The surface covered by this binder combined a helical face, an adjoining strand and a lysine-rich loop near the N-terminus of the target, the tRNA threonylcarbamoyladenosine biosynthesis protein TsaE from Phytoplasma. The binder was a helical miniprotein of 67 residues. All structures and effects described here were computed by modelling, and none was measured.

Target sequence: MQTQNKKIISKKTNSFEETKEIGKFLGQKIKFIKKTVIVLLEGKIGSGKTSFTKGLAKSLGIKKNINSPTFVLMKTYFGSTRNLHHIDIYRFVLKPENLEELLEEVEIGDVLVIETYQDLRKLFSNFNFRVKIDYLSENQRNILIELN

Starting binder: MTAEELARRLVEPMREYFERLKREGIDDSVAEIAVVIEAILISFRNGLSSEGFDRVADAILRELFGR

Modelled complex:
């Protein structure tokens, strides 16, 4: 299948700190988007999803430490101008009706970061950004960024 | 090296990179993101501080994209 106006790029990172800096930059771009923003964040355990999310949260003015939810589907962080909903699909089988209920807590202008191991673009067809973090080696990652 | 010195050195290489991405059919908005991320990563690898990364990114945005 041929793409004539490609909206995907990839970058290699050599550390979780570099991955955090990419997250920080994406958060800076998100600040200029006034509507609710959905970020699909794909990657295996230990790939750097939390580092990416910490960078993004820093740009949104969130001061609390970002940790993956352990016993809940979603954890909400309040920033100075934007709220961040950190969602982890790993522990739950997400059905459309459960998604609708979850999204009722999301306000206009909030940012959703949805961590997943799988491609959720069909379920979240209105996503704004897809970020996929893959291992290249022990210290290197490939960070794919797709705009919708 | 200062952020200003690195930014000056990066303007033309990043312009060439942006133009290459456009020739490859990359959407302008995505190409801009790719270019600024590249500048940030180069800045990190040259030992600049986090504030230094921001200053380089801002300079690239201004010089190449008018922002």
């Amino acid at each position: 299948m041929q793409t004539q106006n490609k909206k995907i790029i990839s970058k290699k990172t050599n550390s979780f700190e570099e991955t955090k800096e990419i997250g920080k930059f994406l958060g800076q771009k998100i600040k200029f988007i006034k509507k609710t923003v959905i970020v699909l964040l794909e990657g295996k355990i230990g790939s750097g999803k939390t580092s990416f999310t910490k960078g993004l949260a820093k740009s949104l003015g969130i001061k609390k430490n970002i940790n993956s939810p352990t016993f809940v589907l979603m954890k909400t962080y309040f920033g100075s101008t934007r709220n961040l909903h950190h969602i982890d699909i790993y522990r739950f089988v997400l059905k459309p009706e459960n998604l609708e209920e979850l999204l009722e807590e999301v306000e206009i202008g909030d940012v959703l970061v949805i961590e997943t191991y799988q491609d959720l673009r069909k379920l979240f067809s209105n996503f704004n950004f897809r970020v996929k973090i893959d291992y290249l080696s022990e210290n290197q990652r490939n960070i794919l960024i797709e705009l919708n | 090296m200062t952020a200003e010195e690195l930014a000056r050195r990066l303007v033309e290489p990043m312009r060439e990179y942006f133009e290459r991405l456009k020739r490859e059919g990359i959407d302008d908005s995505v190409a801009e993101i790719a270019v600024v991320i590249e500048a940030i990563l180069i800045s990190f690898r040259n030992g600049l501080s986090s504030e230094g990364f921001d200053r380089v990114a801002d300079a690239i945005l201004r010089e190449l994209f008018g922002r």

The binder's second helix laid Val30, Ile33, Ala34, Val36, Ile37 and Ile40 across a hydrophobic patch formed by target Ile8, Ile9, Ile22, Phe25 and Leu147. Salt bridges surrounded it, while binder Glu24, Gly25 and Asp27 made backbone hydrogen bonds to target Lys6. Each round applied swaps to the best binder so far, called the reference, and ranked the variant against it.

Round 1 combined I26W, I40F and S50Y, and the predicted effect on affinity was strongly detrimental. In the reference, loop residue Ile26 had rested against target Lys6, Ile40 had met target Phe25, and Ser50 of the third helix had hydrogen-bonded to target Lys24. The aromatic rings may have been too bulky, but the variant could not be placed reliably enough to tell.

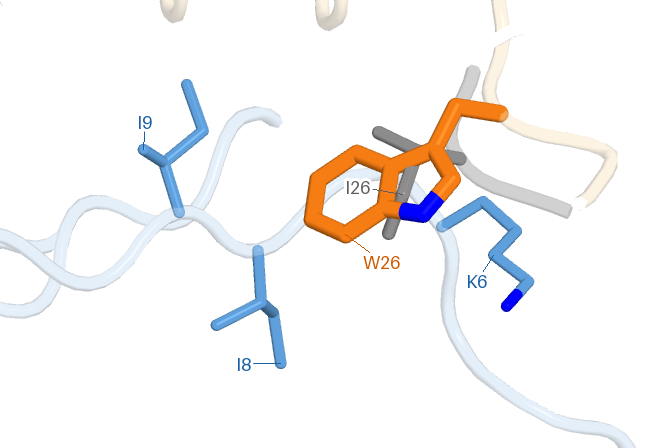
The I26W swap, with the old side chain in gray, the new one in orange, and target Lys6, Ile8 and Ile9 in blue. These views use one predicted model apiece and draw its polar contacts as dashes; a bond that most other predictions lack is treated as absent in the text.

Introducing I26E, E32Y and I40Y in round 2 greatly decreased predicted affinity. Binder Tyr40 stayed on target Phe25 and added a hydrogen bond to target Gln28, but Tyr32 gave up the salt bridge to target Lys29. Binder Glu26 only grazed target Ile8, and the backbone bonds to target Lys6 disappeared. These losses plausibly outweighed the gains.

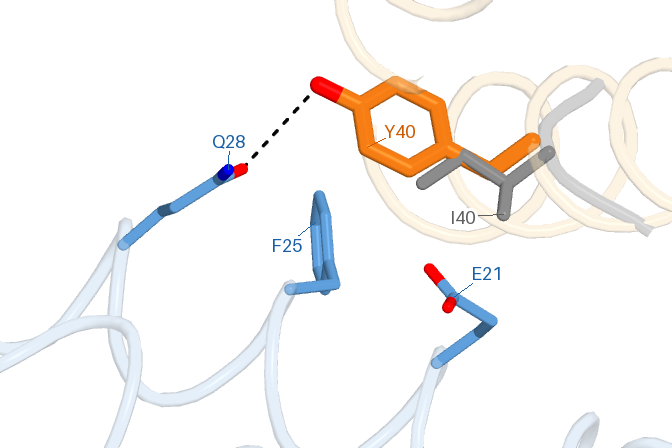
I40Y with target Glu21, Phe25 and Gln28.

In round 3's I26L, D27I and R45K variant, modelled recognition of the target was far poorer than in the reference. Binder Asp27 had lain against target Asn5 and Lys7, while Arg45 had bonded to both target Glu18 and the backbone of target Lys12. Lysine cannot spread hydrogen bonds as widely as arginine, though without a dependable complex that explanation remained a guess.

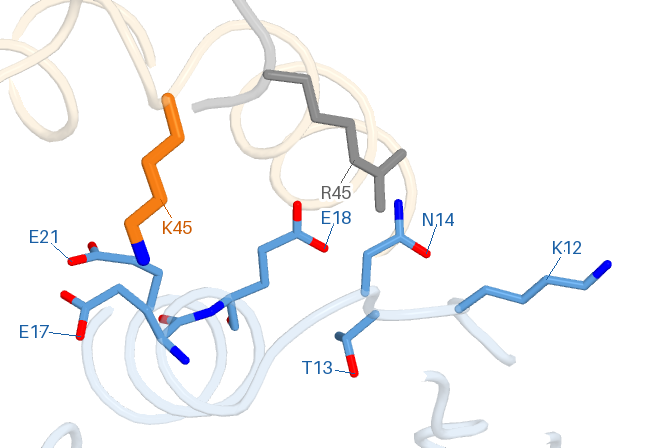
R45K, overlaid on the earlier design's pose, near target Lys12, Asn14 and Glu18.

With D27Y and S50Y in round 4, the binder's computed hold on the target was much weaker. Both swaps put large rings in place of small polar side chains, one beside the target's N-terminal loop and one at target Lys24. No trustworthy binding geometry emerged to show which mattered.

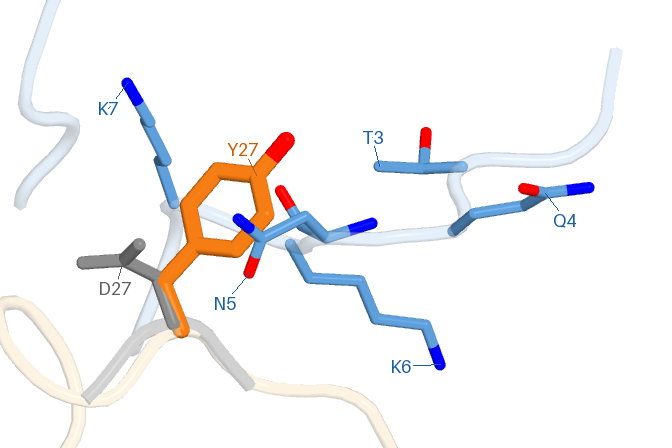
D27Y, superposed on the earlier pose, beside the target loop from Thr3 to Lys7.

The D27A and D54F variant of round 5 was predicted to bind far worse. Phenylalanine could not supply the salt bridge from binder Asp54 to target Lys24, and alanine removed another carboxylate near target Lys7. Losing negative charge beside lysines was a plausible cost, although the binder's placement was uncertain.

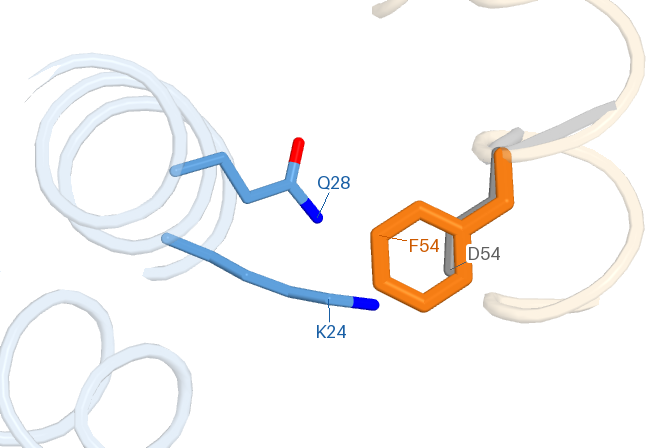
D54F, laid onto the earlier pose, with target Lys24 and Gln28.

Round 6 paired D27W with A34E, and the computed verdict was a severely impaired binder. Binder Ala34 had sat close to the target strand, touching Ile9 and making a backbone hydrogen bond to Lys11. Such a site might leave little room for glutamate, but the loop aspartate was also gone, and the new contacts could not be established.

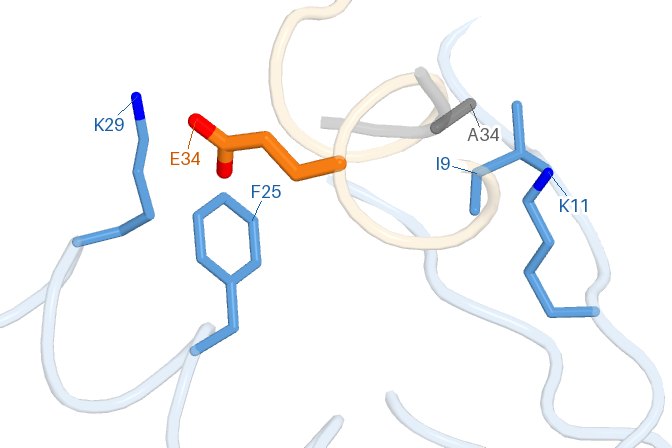
A34E, overlaid on the earlier pose, with target Ile9, Lys11, Phe25 and Lys29.

For I26V and V30K in round 7, the expected effect on affinity was sharply detrimental. Binder Val30 had nestled among target Lys7, Ile8, Ile9 and Leu147. Burying a charge in that largely nonpolar site would probably be costly, although the modelling settled on no clear arrangement.

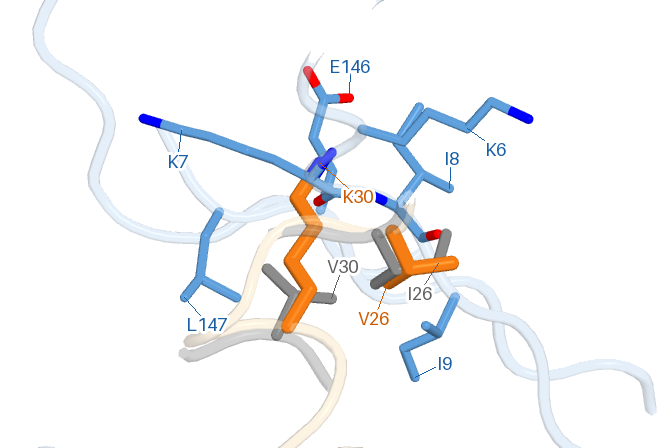
V30K and I26V, superposed on the earlier pose, with target Lys6 to Ile9 and Leu147.

Introducing S29W and V30L in round 8 increased the binder's predicted affinity. Binder Ser29 had scarcely reached target Leu147, whereas Trp29 lay against it and against target Lys29 and Phe129. Binder Leu30 kept all of valine's partners with a larger nonpolar side chain. Fuller coverage of the patch may have helped, even though Ile33 left target Leu147, but neither swap was tested alone. This variant became the reference.

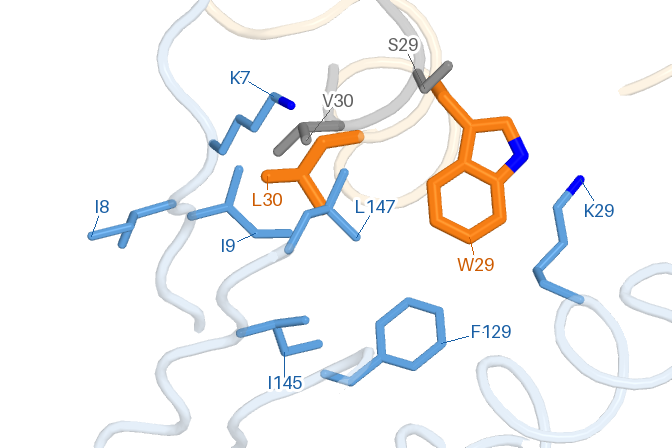
V30L and S29W with target Ile8, Ile9, Lys29, Phe129 and Leu147.

With E38D and R45Y in round 9, predicted recognition fell far below that of the new reference. The shorter Asp38 preserved the salt bridge to target Lys11. Binder Tyr45, however, exchanged arginine's bonds to target Glu18 and Lys12 for a hydrogen bond to target Asn14, and Ile37 lost contact with target Phe25. As in round 3, removing the arginine was a reasonable suspect.

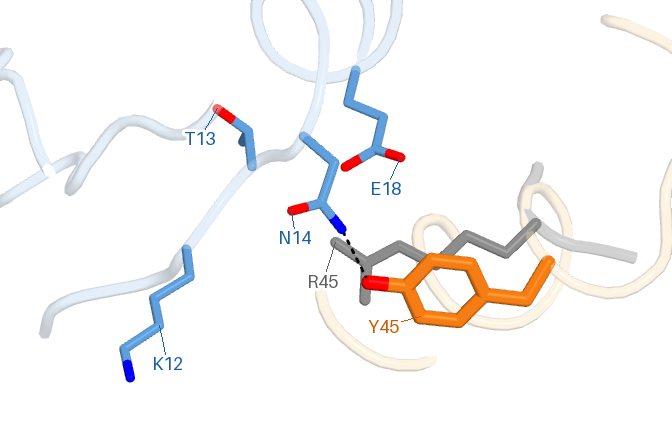
R45Y with target Lys12, Thr13, Asn14 and Glu18.

In round 10's W29E, F53V and L61E variant, the modelled hold on the target was stronger. Binder Leu61 in the third helix had made no lasting contact, but Glu61 leaned on target Phe25 and formed a salt bridge with target Lys29, which lost its pairing with binder Glu32. Of tryptophan's partners, Glu29 retained only target Leu147, and Val53 drew back from target Glu21.

Glutamate can pack with its methylene groups while pairing its charge, which may explain why it suited position 61, although the gain belonged to the swaps jointly. All three were carried into the new reference, along with Leu30.

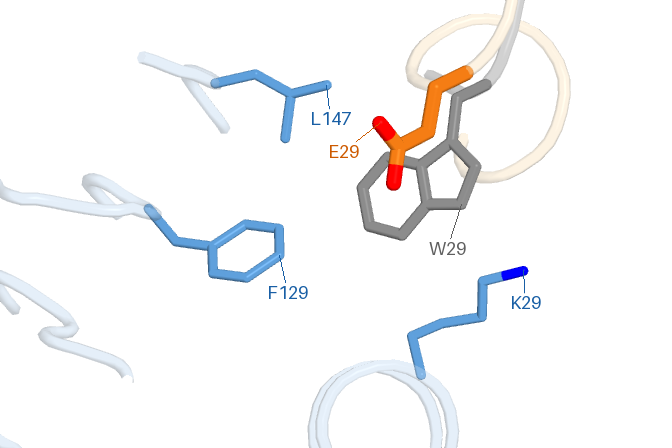
W29E with target Lys29, Phe129 and Leu147.

The A34E and S50W variant of round 11 was expected to bind much worse. Binder Glu34 gained a salt bridge to target Lys11, but that lysine lost its hydrogen bonds with the binder's backbone at position 34 and with binder Tyr17. Trp50 rested on target Glu21 instead of bonding to target Lys24. A new charge pair apparently could not make up for the disrupted hydrogen bonds.

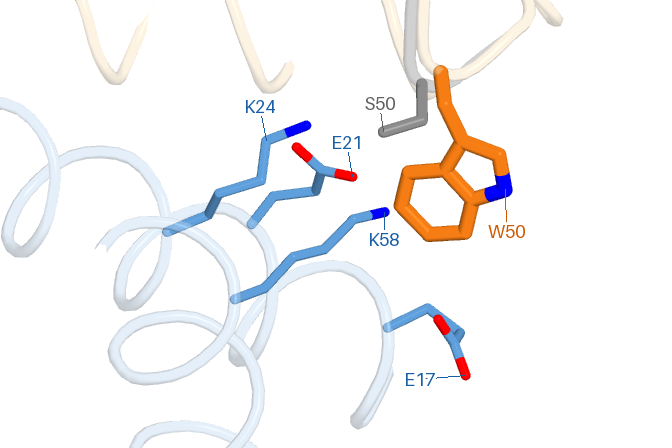
S50W with target Glu17, Glu21, Lys24 and Lys58.

Round 12 brought L41V and F44R, and the predicted verdict was a roughly equivalent binder. Binder position 41 shifted from target Glu18 and Ile22 to target Lys11, whose hydrogen bonds to binder Tyr17 and Ala34 were again lost. Phe44 had covered target Glu17, Glu18 and Glu21, whereas Arg44 touched only the last and formed no salt bridge. New packing by binder Ile40 and Val53 on target Glu21 may have compensated. The reference was kept.

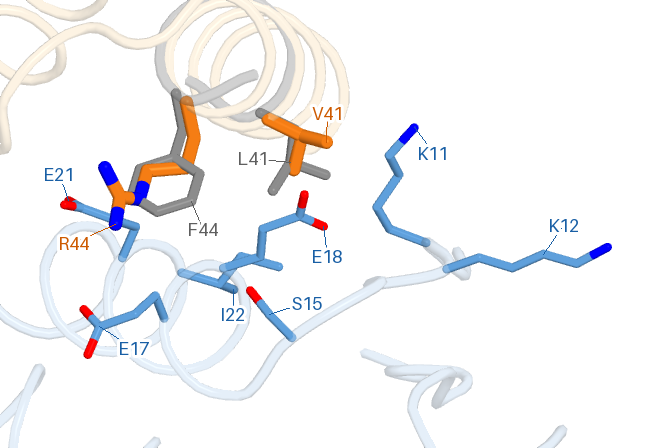
L41V and F44R with target Lys11, Glu17, Glu18, Glu21 and Ile22.

The computed effect of I26D and A34V in round 13 was strongly detrimental. Binder Asp26 lost isoleucine's packing against target Lys6 and Ile9, and the backbone bonds to target Lys6 vanished, although Asp27 gained a salt bridge to target Lys7. Val34 still touched target Ile9 but no longer bonded to target Lys11. The resemblance to round 2 suggested that an acid at position 26 unsettled the binder's loop.

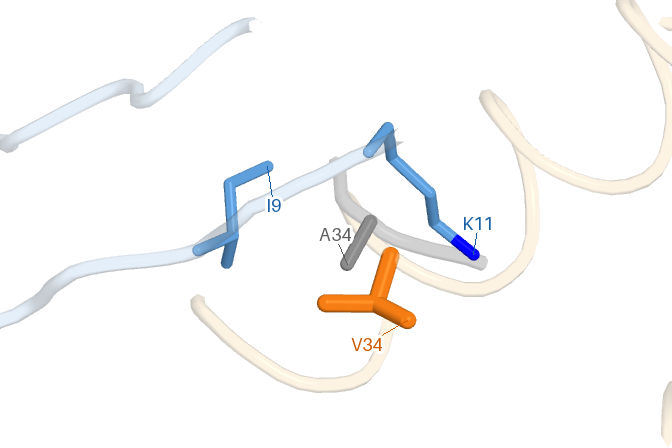
A34V with target Ile9 and Lys11.

Introducing E12P, D54E and A59R in round 14 left predicted affinity essentially unchanged. Binder positions 12 and 59 had no persistent target contact before or after. The longer Glu54 kept the salt bridge to target Lys24, added a hydrogen bond to target Gln28 and no longer sat close to the like charge of target Glu21. These tidier contacts brought no evident gain, and the reference stayed.

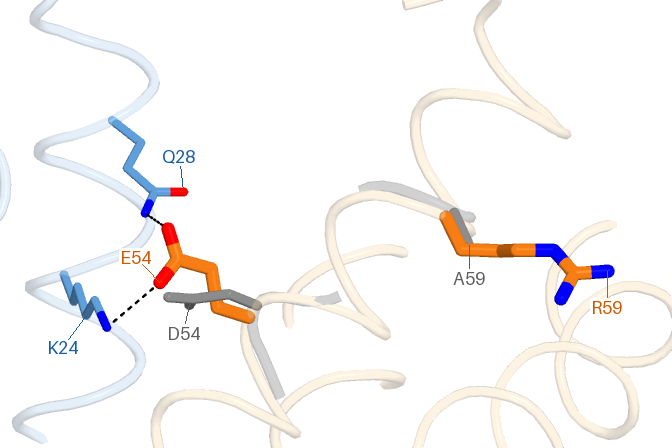
D54E and A59R with target Lys24 and Gln28.

In round 15's E24D, I26A and F44V variant, modelled recognition was about equal to that of the reference, which was retained. Binder Val44 reached the same target glutamates as phenylalanine. Ala26 merely brushed target Lys6, and binder positions 24 and 27 lost their backbone bonds to it. The surviving bond from Gly25, with a new salt bridge from Asp27 to target Lys7, may have sufficed to hold the loop.

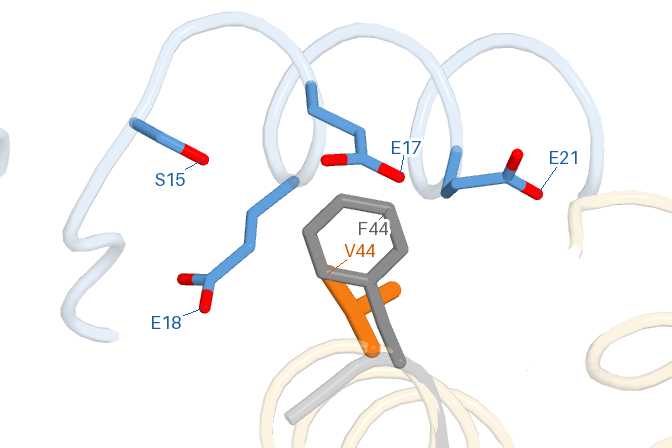
F44V with target Ser15, Glu17, Glu18 and Glu21.

With E24K, D27M and L30F in round 16, the binder's predicted hold was far weaker. Binder Phe30 added target Ile145 to leucine's partners, but Glu29 left target Leu147 and Ile26 left target Ile9. Met27 kept its backbone bond to target Lys6, while Lys24 and Gly25 lost theirs. The ring may have displaced its neighbours, or the more positive binder may have suited the target's lysines poorly.

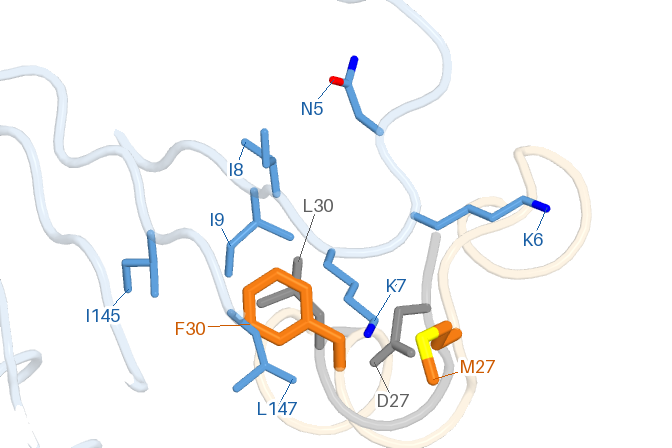
L30F and D27M with target Asn5 to Ile9, Ile145 and Leu147.

The best design overall was the round 10 variant, which differed from the start by S29E, V30L, F53V and L61E. Its interface was modelled with confidence, and it was predicted to bind far better than the starting binder.

Final binder: MTAEELARRLVEPMREYFERLKREGIDDELAEIAVVIEAILISFRNGLSSEGVDRVADAIERELFGR

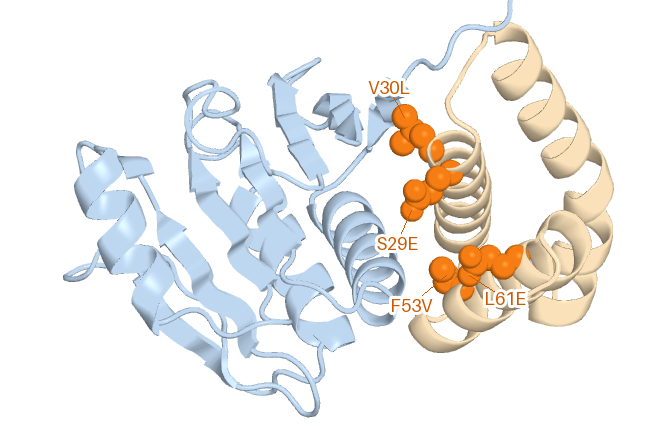
The whole final complex, with the target in pale blue, the binder in pale orange and side chains that differ from the start as orange spheres.

The predictions favored a nonpolar helical face over target Ile9, Ile22, Phe25 and Leu147, built from binder Leu30, Ile33, Val36, Ile37 and Ile40 around a small Ala34. At the rim they favored complementary charges: binder Glu38 for target Lys11, Arg45 for target Glu18, either acid at position 54 for target Lys24, and Glu61 for target Lys29. In the binder's loop they favored Asp27 and an intact backbone bond from Gly25 to target Lys6, since every variant that lost either ranked far lower. Binder positions 29, 41 and 44 appeared more permissive.

The predictions argued against an acid at binder position 26, lysine or phenylalanine at 30, larger side chains at 34, aromatic rings at 50 and replacement of Arg45. Because every round changed several residues together, each of these preferences remained an inference from combinations.